A nanobody against a CBS domain-containing protein

An isoleucine sits exposed on one helix of this target, a greasy spot flanked by lysines, an aspartate and a valine. The target is a CBS domain-containing protein from an unclassified Nitrospirota bacterium, and the sequence used may be just one domain of it.

Target: MVPVRKIMTKGVEKVDANMSVKDVAKIMKVKKIGSVLVEKDKDLIGIATETDIVRRLVADGNSPEGMQVKAIMSSPLLTVDIEKSVIDANDLMDKNHVRHLAVTEEGRIIGLVSCRDIMHPLYMEGEEW

Starting nanobody: QVQLQESGGGLVQAGGSLRLSCAASGNLDSDSLMGWYRQAPGKEREFVAAIFTSGIPLYADSVKGRFTISRDNAKNTVYLQMNSLKPEDTAVYYCASDGLDYWGQGTQVTVSS

In silico complex, binder last:
Amino acid sequence: MVPVRKIMTKGVEKVDANMSVKDVAKIMKVKKIGSVLVEKDKDLIGIATETDIVRRLVADGNSPEGMQVKAIMSSPLLTVDIEKSVIDANDLMDKNHVRHLAVTEEGRIIGLVSCRDIMHPLYMEGEEW
Amino acid sequence: QVQLQESGGGLVQAGGSLRLSCAASGNLDSDSLMGWYRQAPGKEREFVAAIFTSGIPLYADSVKGRFTISRDNAKNTVYLQMNSLKPEDTAVYYCASDGLDYWGQGTQVTVSS
Repeated sequence: MVPVRKIMTKGVEKVDANMSVKDVAKIMKVKKIGSVLVEKDKDLIGIATETDIVRRLVADGNSPEGMQVKAIMSSPLLTVDIEKSVIDANDLMDKNHVRHLAVTEEGRIIGLVSCRDIMHPLYMEGEEW
Repeated sequence: QVQLQESGGGLVQAGGSLRLSCAASGNLDSDSLMGWYRQAPGKEREFVAAIFTSGIPLYADSVKGRFTISRDNAKNTVYLQMNSLKPEDTAVYYCASDGLDYWGQGTQVTVSS
């Protein structure tokens, strides 16, 4: 049984809910990350991804300067404890129709896990499933 | 066209401090993010820190807590205060605007052990 700790992406970038999608995209570019957590009044309320930008900005013809990240984010932000299994995380994502979970350790968000993370590390690192 | 002029590099002992400056001039109309990248010999260029016009900073994990980025919007100048320097911080430091369309020529920072 593989705990989420072994496959999660450590280090999460947080952005304010009112930040423009253009500035969020710049953060993604300079930090080489595909997702950010969205914060409002110190509460983490969602997650925004490169996929969200493509689907909600480009498809709708909106300006990156004129759209705030809260308008394209996925919400609510669900969590999973760092010691839970990848099976538990996958079940939670499937049950709630979300593709990402924030990973917690002692109540603090320390990382992120996605559907892709669950599948890819097992194929790429040891070929052991 | 944007021109970036760096200053402040040099040789310093481990644990020491340096302050880098980058002055931008020219047609700096839409750039909201300016910052610093570095490249050590034999390594790929890596992100160090950047700051939005709004004052919101970004840091690489390796420098967070030791480096502080700031900017003076009236002067179009970005500063990088580097404290608690380590030998692994040795690199050429480049100022860059967002989009990476404009780069300075680089300033050498050498941290001796």

Residues are numbered sequentially along each chain, with no antibody numbering scheme. Every structure and outcome here came from a prediction model, and nothing was measured in a lab.

At the start, the nanobody's F52 and L58 in CDR2 lay against that isoleucine, I27. Its L33 in CDR1 touched the target's K26 and V30, and its framework F47 touched V30 and K31. Each variant was built on the best design so far, called the reference, and compared with it.

1. F52R replaced a CDR2 ring that rested on the target's D23, K26 and I27. The variant scored far below the reference, and the model could not place it with confidence. Arginine might have paired with D23, but it probably suffered from bringing a long, positive side chain up against K26 and the nonpolar I27.

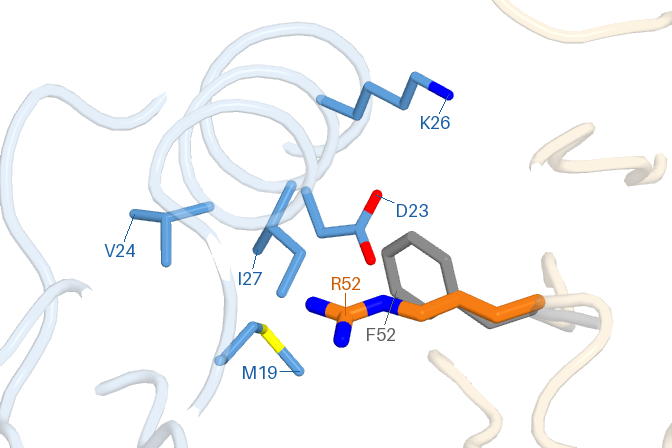
F52R laid onto the reference pose near the target's D23, K26 and I27, with the old side chain gray, the new one orange and target residues blue. Only one of the repeated predictions is pictured each time, with dashes for its possible hydrogen bonds; a bond that most other predictions lack is treated as absent in the text.

2. D98S removed a CDR3 aspartate that formed a salt bridge with the target's K26. The modelled interaction got weaker. Serine made no lasting contact, suggesting that the charge pair had been useful.

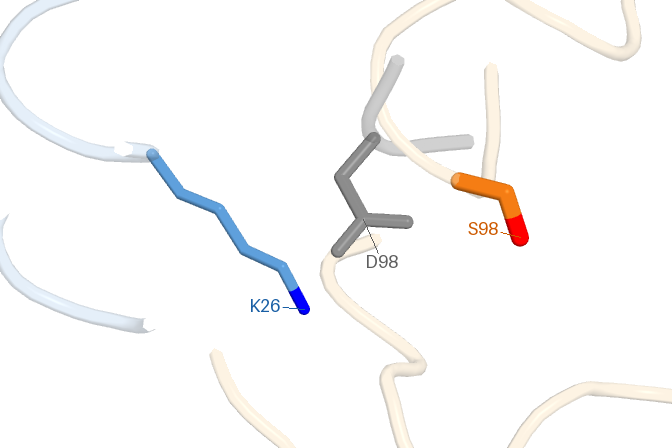
D98S beside the target's K26.

3. I56W enlarged a CDR2 residue that only grazed the target's M19. This variant scored above the reference and took its place. The tryptophan lay across V15, D16 and M19, so its broad ring probably helped by covering the strand and loop beside the helix.

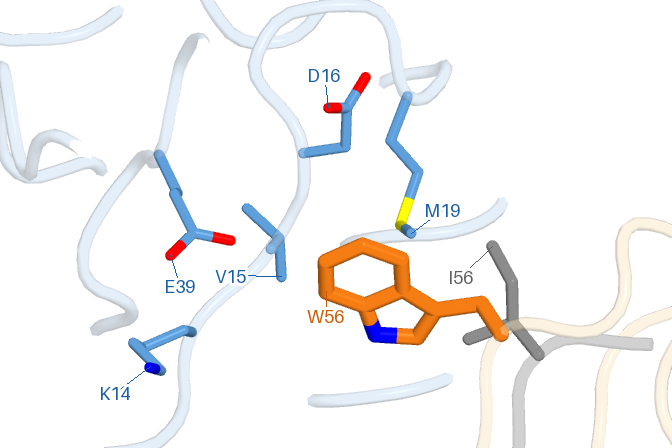
I56W with the target's V15, D16 and M19.

4. D101R reversed the charge of a CDR3 residue that had no regular contact with the target. The modelled interaction was essentially unchanged. Arginine found no partner either, and the reference kept D101.

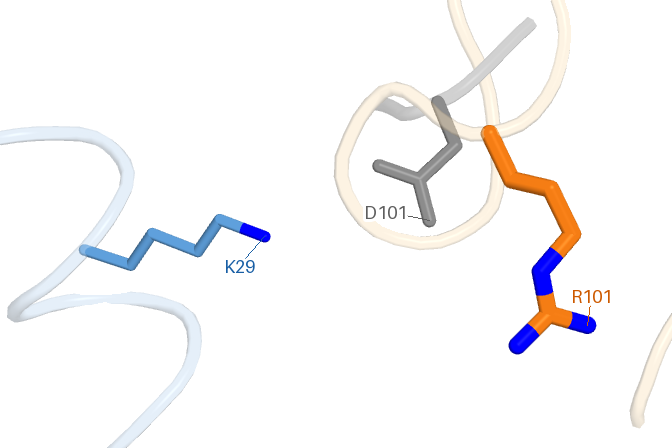
D101R near the target's K29.

5. S54T+W56I+P57E altered CDR2, where only W56 of the three had a hold on the target, at V15, D16 and M19. The variant scored below the reference. Isoleucine reached only M19, the other new residues stayed unengaged, and the nanobody's D29 gained a salt bridge to the target's K22. Losing the ring was the likeliest cause, though the other changes may have contributed.

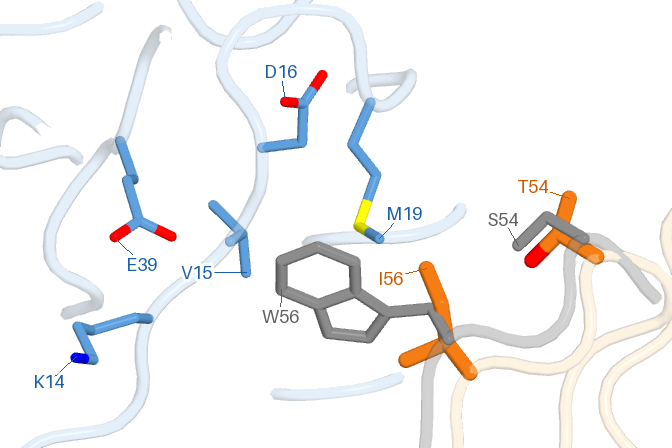
W56I and S54T with the target's V15, D16 and M19.

6. W56T+G99N+L100F exchanged the same tryptophan along with two CDR3 residues: G99, which brushed the target's K29, and L100, which had no steady partner. The result was about level with the reference, which stayed. T56 lost hold of the target, but N99 lay against K26 and K29, and both F100 and the nanobody's L33 met V30. Gains along the helix may have offset the missing ring.

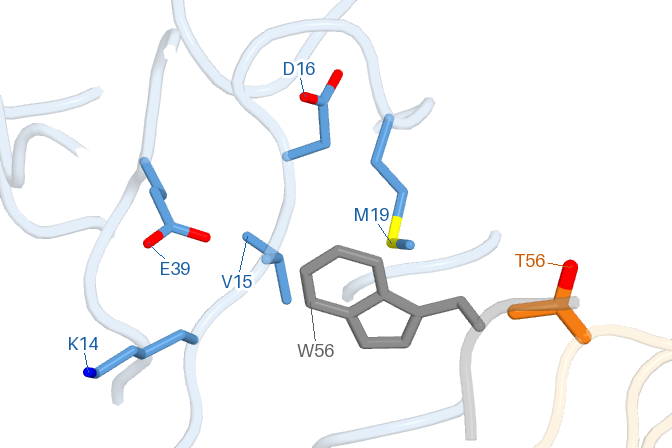
W56T with the target's V15, D16 and M19.

7. S32G+F52D+L58G+L100S touched all three CDRs. F52 had covered the target's D23, K26 and I27, L58 had leaned on I27, S32 had skimmed D23 and K26, and L100 had been free. The variant fell far below the reference and had no reliable docking position. Stripping both nonpolar side chains from I27 while putting an acid near D23 was a plausible cause.

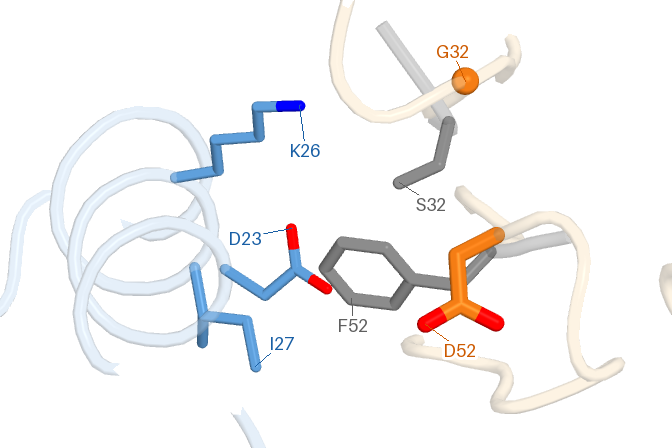
F52D and S32G laid onto the reference pose by the target's D23, K26 and I27.

8. S30T+D31R+L33S+L100P mostly changed CDR1. There D31 formed a salt bridge with the target's K26, L33 packed against that lysine, and S30 grazed K22 and K26, while L100 in CDR3 stood clear. The modelled interaction got much weaker. S33 hardly reached K26, and the other new residues made no steady contact. The nanobody's F52 picked up the target's M19, and L58 picked up E13 and K31. Losing both charge pairing and nonpolar cover at K26 probably outweighed those gains.

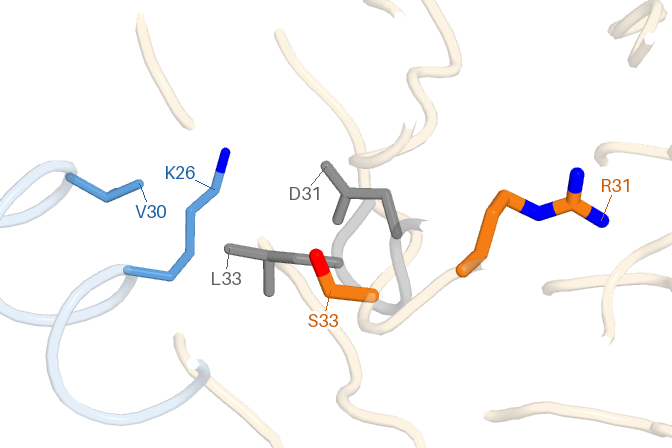
D31R and L33S with the target's K26 and V30.

9. S30D+D31T+S32N+F52M replaced the salt-bridging D31, the lightly touching serines on either side of it, and the ring over the target's D23, K26 and I27. It scored below the reference. N32 made a hydrogen bond to D23, M52 kept D23 and I27, and the nanobody's W56 and L58 gained the target's K14 and E13, respectively. However, none of the changed residues still held K26, which may explain the drop.

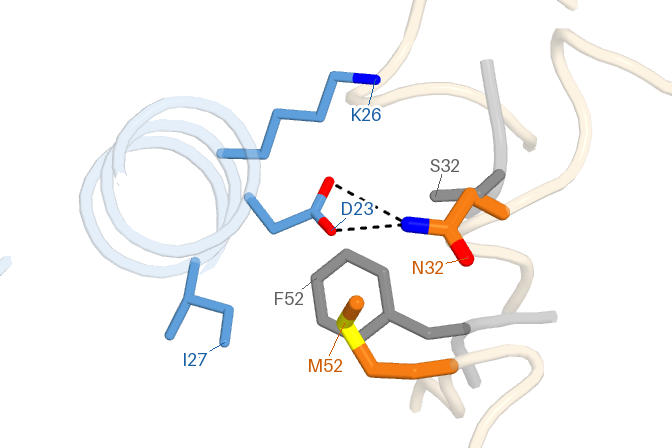
F52M and S32N with the target's D23, K26 and I27.

10. D31S+L58F+L100D changed the CDR1 aspartate paired with the target's K26, the CDR2 leucine on I27 and the unengaged CDR3 leucine. The modelled interaction got stronger, and this became the reference. F58 spread over the target's I27, V30 and K31, and the nanobody's D61 gained a salt bridge to K31. Neither S31 nor D100 held the target, so the larger ring was the likeliest contributor. Evidently the D31 salt bridge could be spared in this combination.

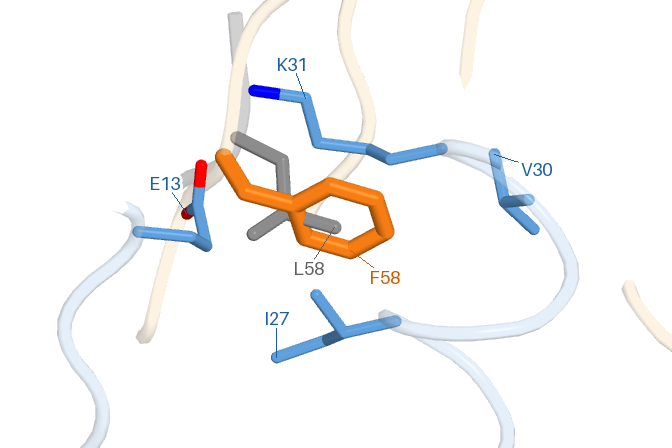
L58F with the target's I27, V30 and K31.

11. L33R put a positive charge in place of the CDR1 leucine lying against the target's K26. The variant scored far below the reference, with no dependable model of the complex. Leucine can nestle against a lysine's carbon chain, whereas arginine probably crowded the spot and repelled its charged tip.

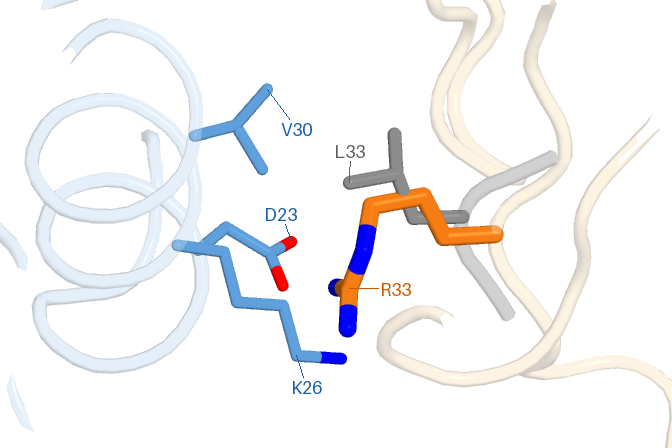
L33R laid onto the reference pose near the target's D23, K26 and V30.

12. F58A cut away the ring that covered the target's I27, V30 and K31. The modelled interaction weakened. Alanine only brushed E13, and although the nanobody's S32 and W56 gained hydrogen bonds to D23 and the K14 backbone, these apparently could not replace the lost packing.

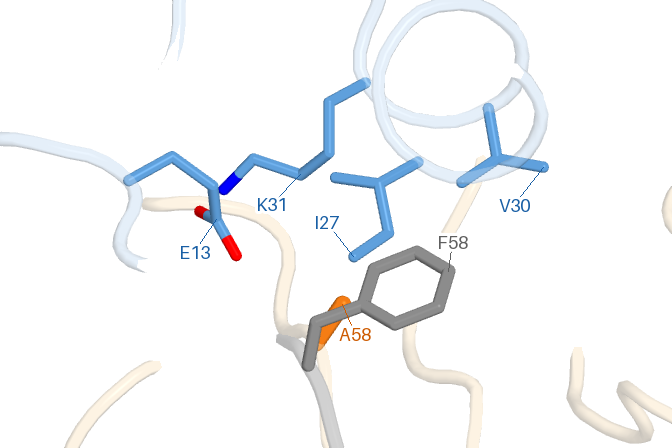
F58A with the target's E13, I27, V30 and K31.

13. S31P+F52R+Y59L changed the nanobody's unengaged S31, its ring on the target's D23, K26 and I27, and its Y59, whose hydrogen bond with the target's K31 involved backbone. This scored far below the reference, and the model settled on no clear pose. F52R alone had done the same in variant 1, so little could be learned about the other two changes.

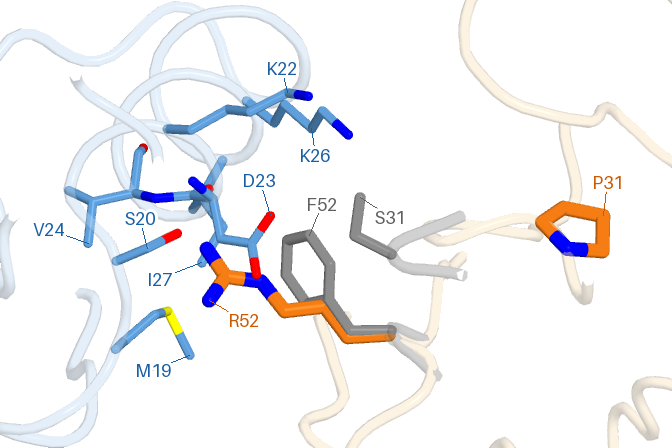
F52R and S31P laid onto the reference pose near the target's D23, K26 and I27.

14. F52I swapped the ring on the target's D23, K26 and I27 for a branched, nonpolar side chain. It scored about the same as the reference and was not kept. The nanobody shifted: I52 moved to the target's M19, L33 took up I27, framework Y37 met V30, and S32 hydrogen-bonded to D23. Meanwhile W56 lost M19, and F58 lost V30 and K31. Position 52 thus seemed able to do without a ring when neighbours could rearrange around it.

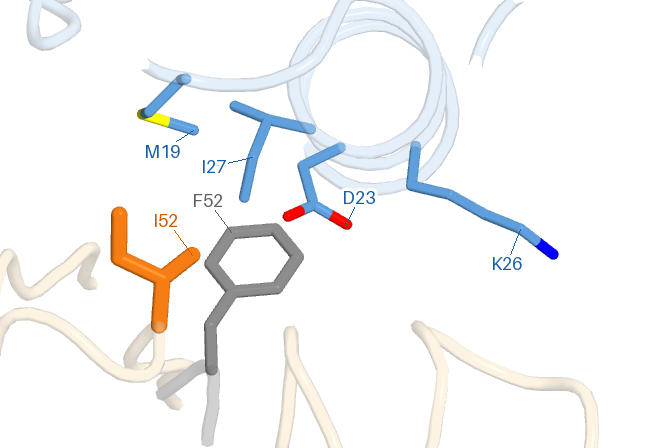
F52I with the target's M19, D23, K26 and I27.

15. S32N+F52H+S54I+D100L changed F52, still on the target's D23, K26 and I27, and three residues without steady contacts. The modelled interaction got stronger, making this the new reference, and the pose shifted. N32 and H52 both hydrogen-bonded to D23, and H52 also packed against D23 and M19. I54 met D16, and L100 met K26. The nanobody's L33 added D23 and I27, and W56 bonded to the K14 backbone, while F58 left V30 and K31 and D61 lost its salt bridge. Pairing D23 with neutral donors while keeping I27 covered probably helped, but no change was isolated, and S32N had also appeared in the lower-scoring variant 9.

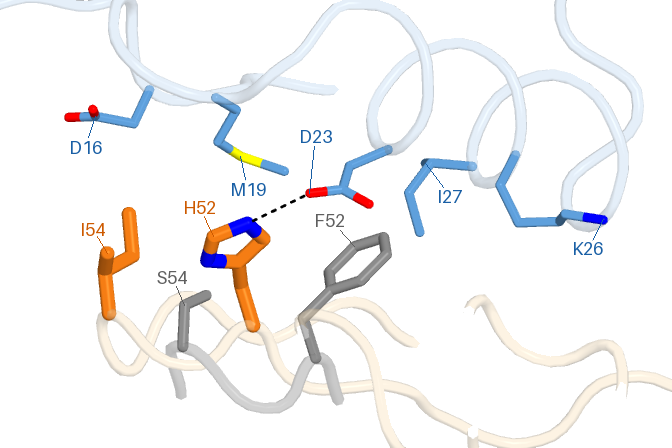
F52H and S54I with the target's D16, M19, D23 and I27.

16. F58L restored leucine where the ring now spanned the target's E13, V15, M19 and I27. The variant scored far below the reference. Leucine kept E13 and I27 but missed V15 and M19. The nanobody's L33 also lost D23, and D98 replaced D101 as the salt-bridge partner of K26. In this pose, the ring seemed needed to fill the space between strand and helix.

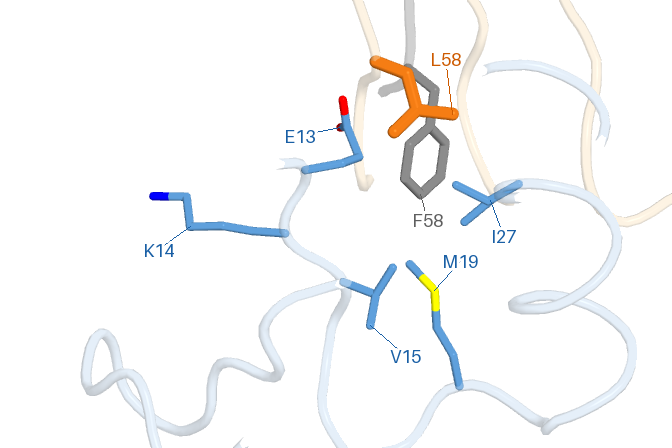
F58L with the target's E13, V15, M19 and I27.

17. L33D+I54L+W56F replaced three contacting residues: L33 on the target's D23, K26 and I27, I54 on D16, and W56 on K14, V15, D16 and E39. The modelled interaction got far weaker, and no trustworthy pose emerged. Aspartate would put a negative charge beside D23 and I27, and phenylalanine lacks tryptophan's hydrogen-bonding NH. Either could have mattered.

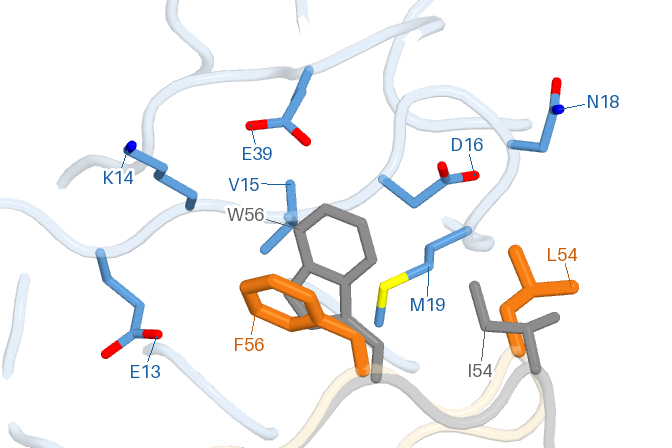
W56F and I54L laid onto the reference pose near the target's K14, V15, D16 and E39.

18. W56I removed the ring that lay over the target's K14, V15, D16 and E39 and hydrogen-bonded to the K14 backbone. It scored below the reference. Isoleucine kept only D16, though the nanobody's D61 regained its salt bridge to the target's K31. As in variant 3, tryptophan's greater reach appeared to count, here along with its hydrogen bond.

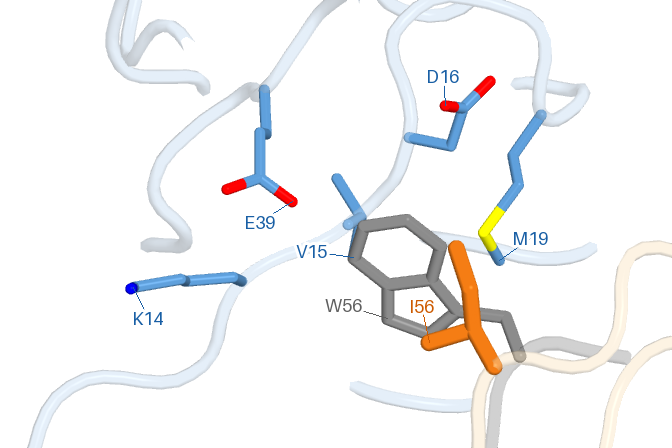
W56I with the target's K14, V15, D16 and E39.

The best design overall was variant 15, which carried D31S+S32N+F52H+S54I+I56W+L58F relative to the start, with position 100 back at leucine. It scored far above the starting nanobody, and its interface was predicted with confidence.

Final nanobody: QVQLQESGGGLVQAGGSLRLSCAASGNLDSSNLMGWYRQAPGKEREFVAAIHTIGWPFYADSVKGRFTISRDNAKNTVYLQMNSLKPEDTAVYYCASDGLDYWGQGTQVTVSS

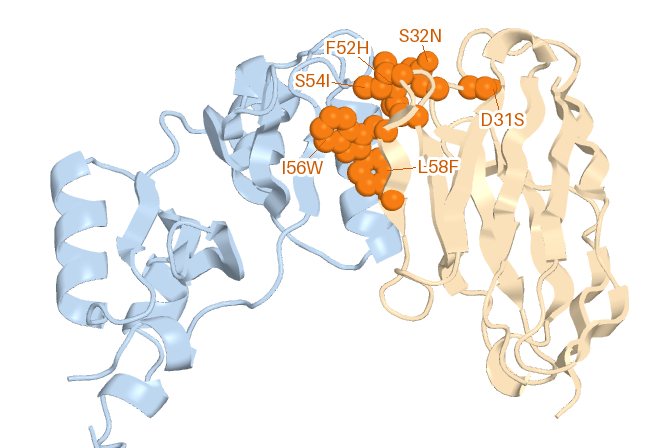
The whole final complex, with the target pale blue, the nanobody pale orange and side chains that differ from the start as orange spheres.

For this target, the predictions favor two large aromatic residues in CDR2, the best-supported features because both were tested singly. Tryptophan at 56 covers the target's strand from K14 to D16 and bonds to its backbone. Phenylalanine at 58 spans from E13 and V15 across M19 to I27.

Along the helix, they favor leucine at the nanobody's position 33, against the target's K26 and I27, and a CDR3 aspartate paired with K26, supplied first by D98 and finally by D101. The neutral donors N32 and H52 suit the target's D23, while I54 and L100 add packing on D16 and K26, although these four were only adopted together. The nanobody's F47 and Y59 hold the V30 and K31 end of the helix.

The predictions argue against charged side chains at the nanobody's positions 33 and 52, even where an opposite charge lies nearby, and against shrinking 58 or, without gains elsewhere, 56. Several lower-scoring variants gained a salt bridge or hydrogen bond, so a new polar contact should not be expected to make up for lost nonpolar cover.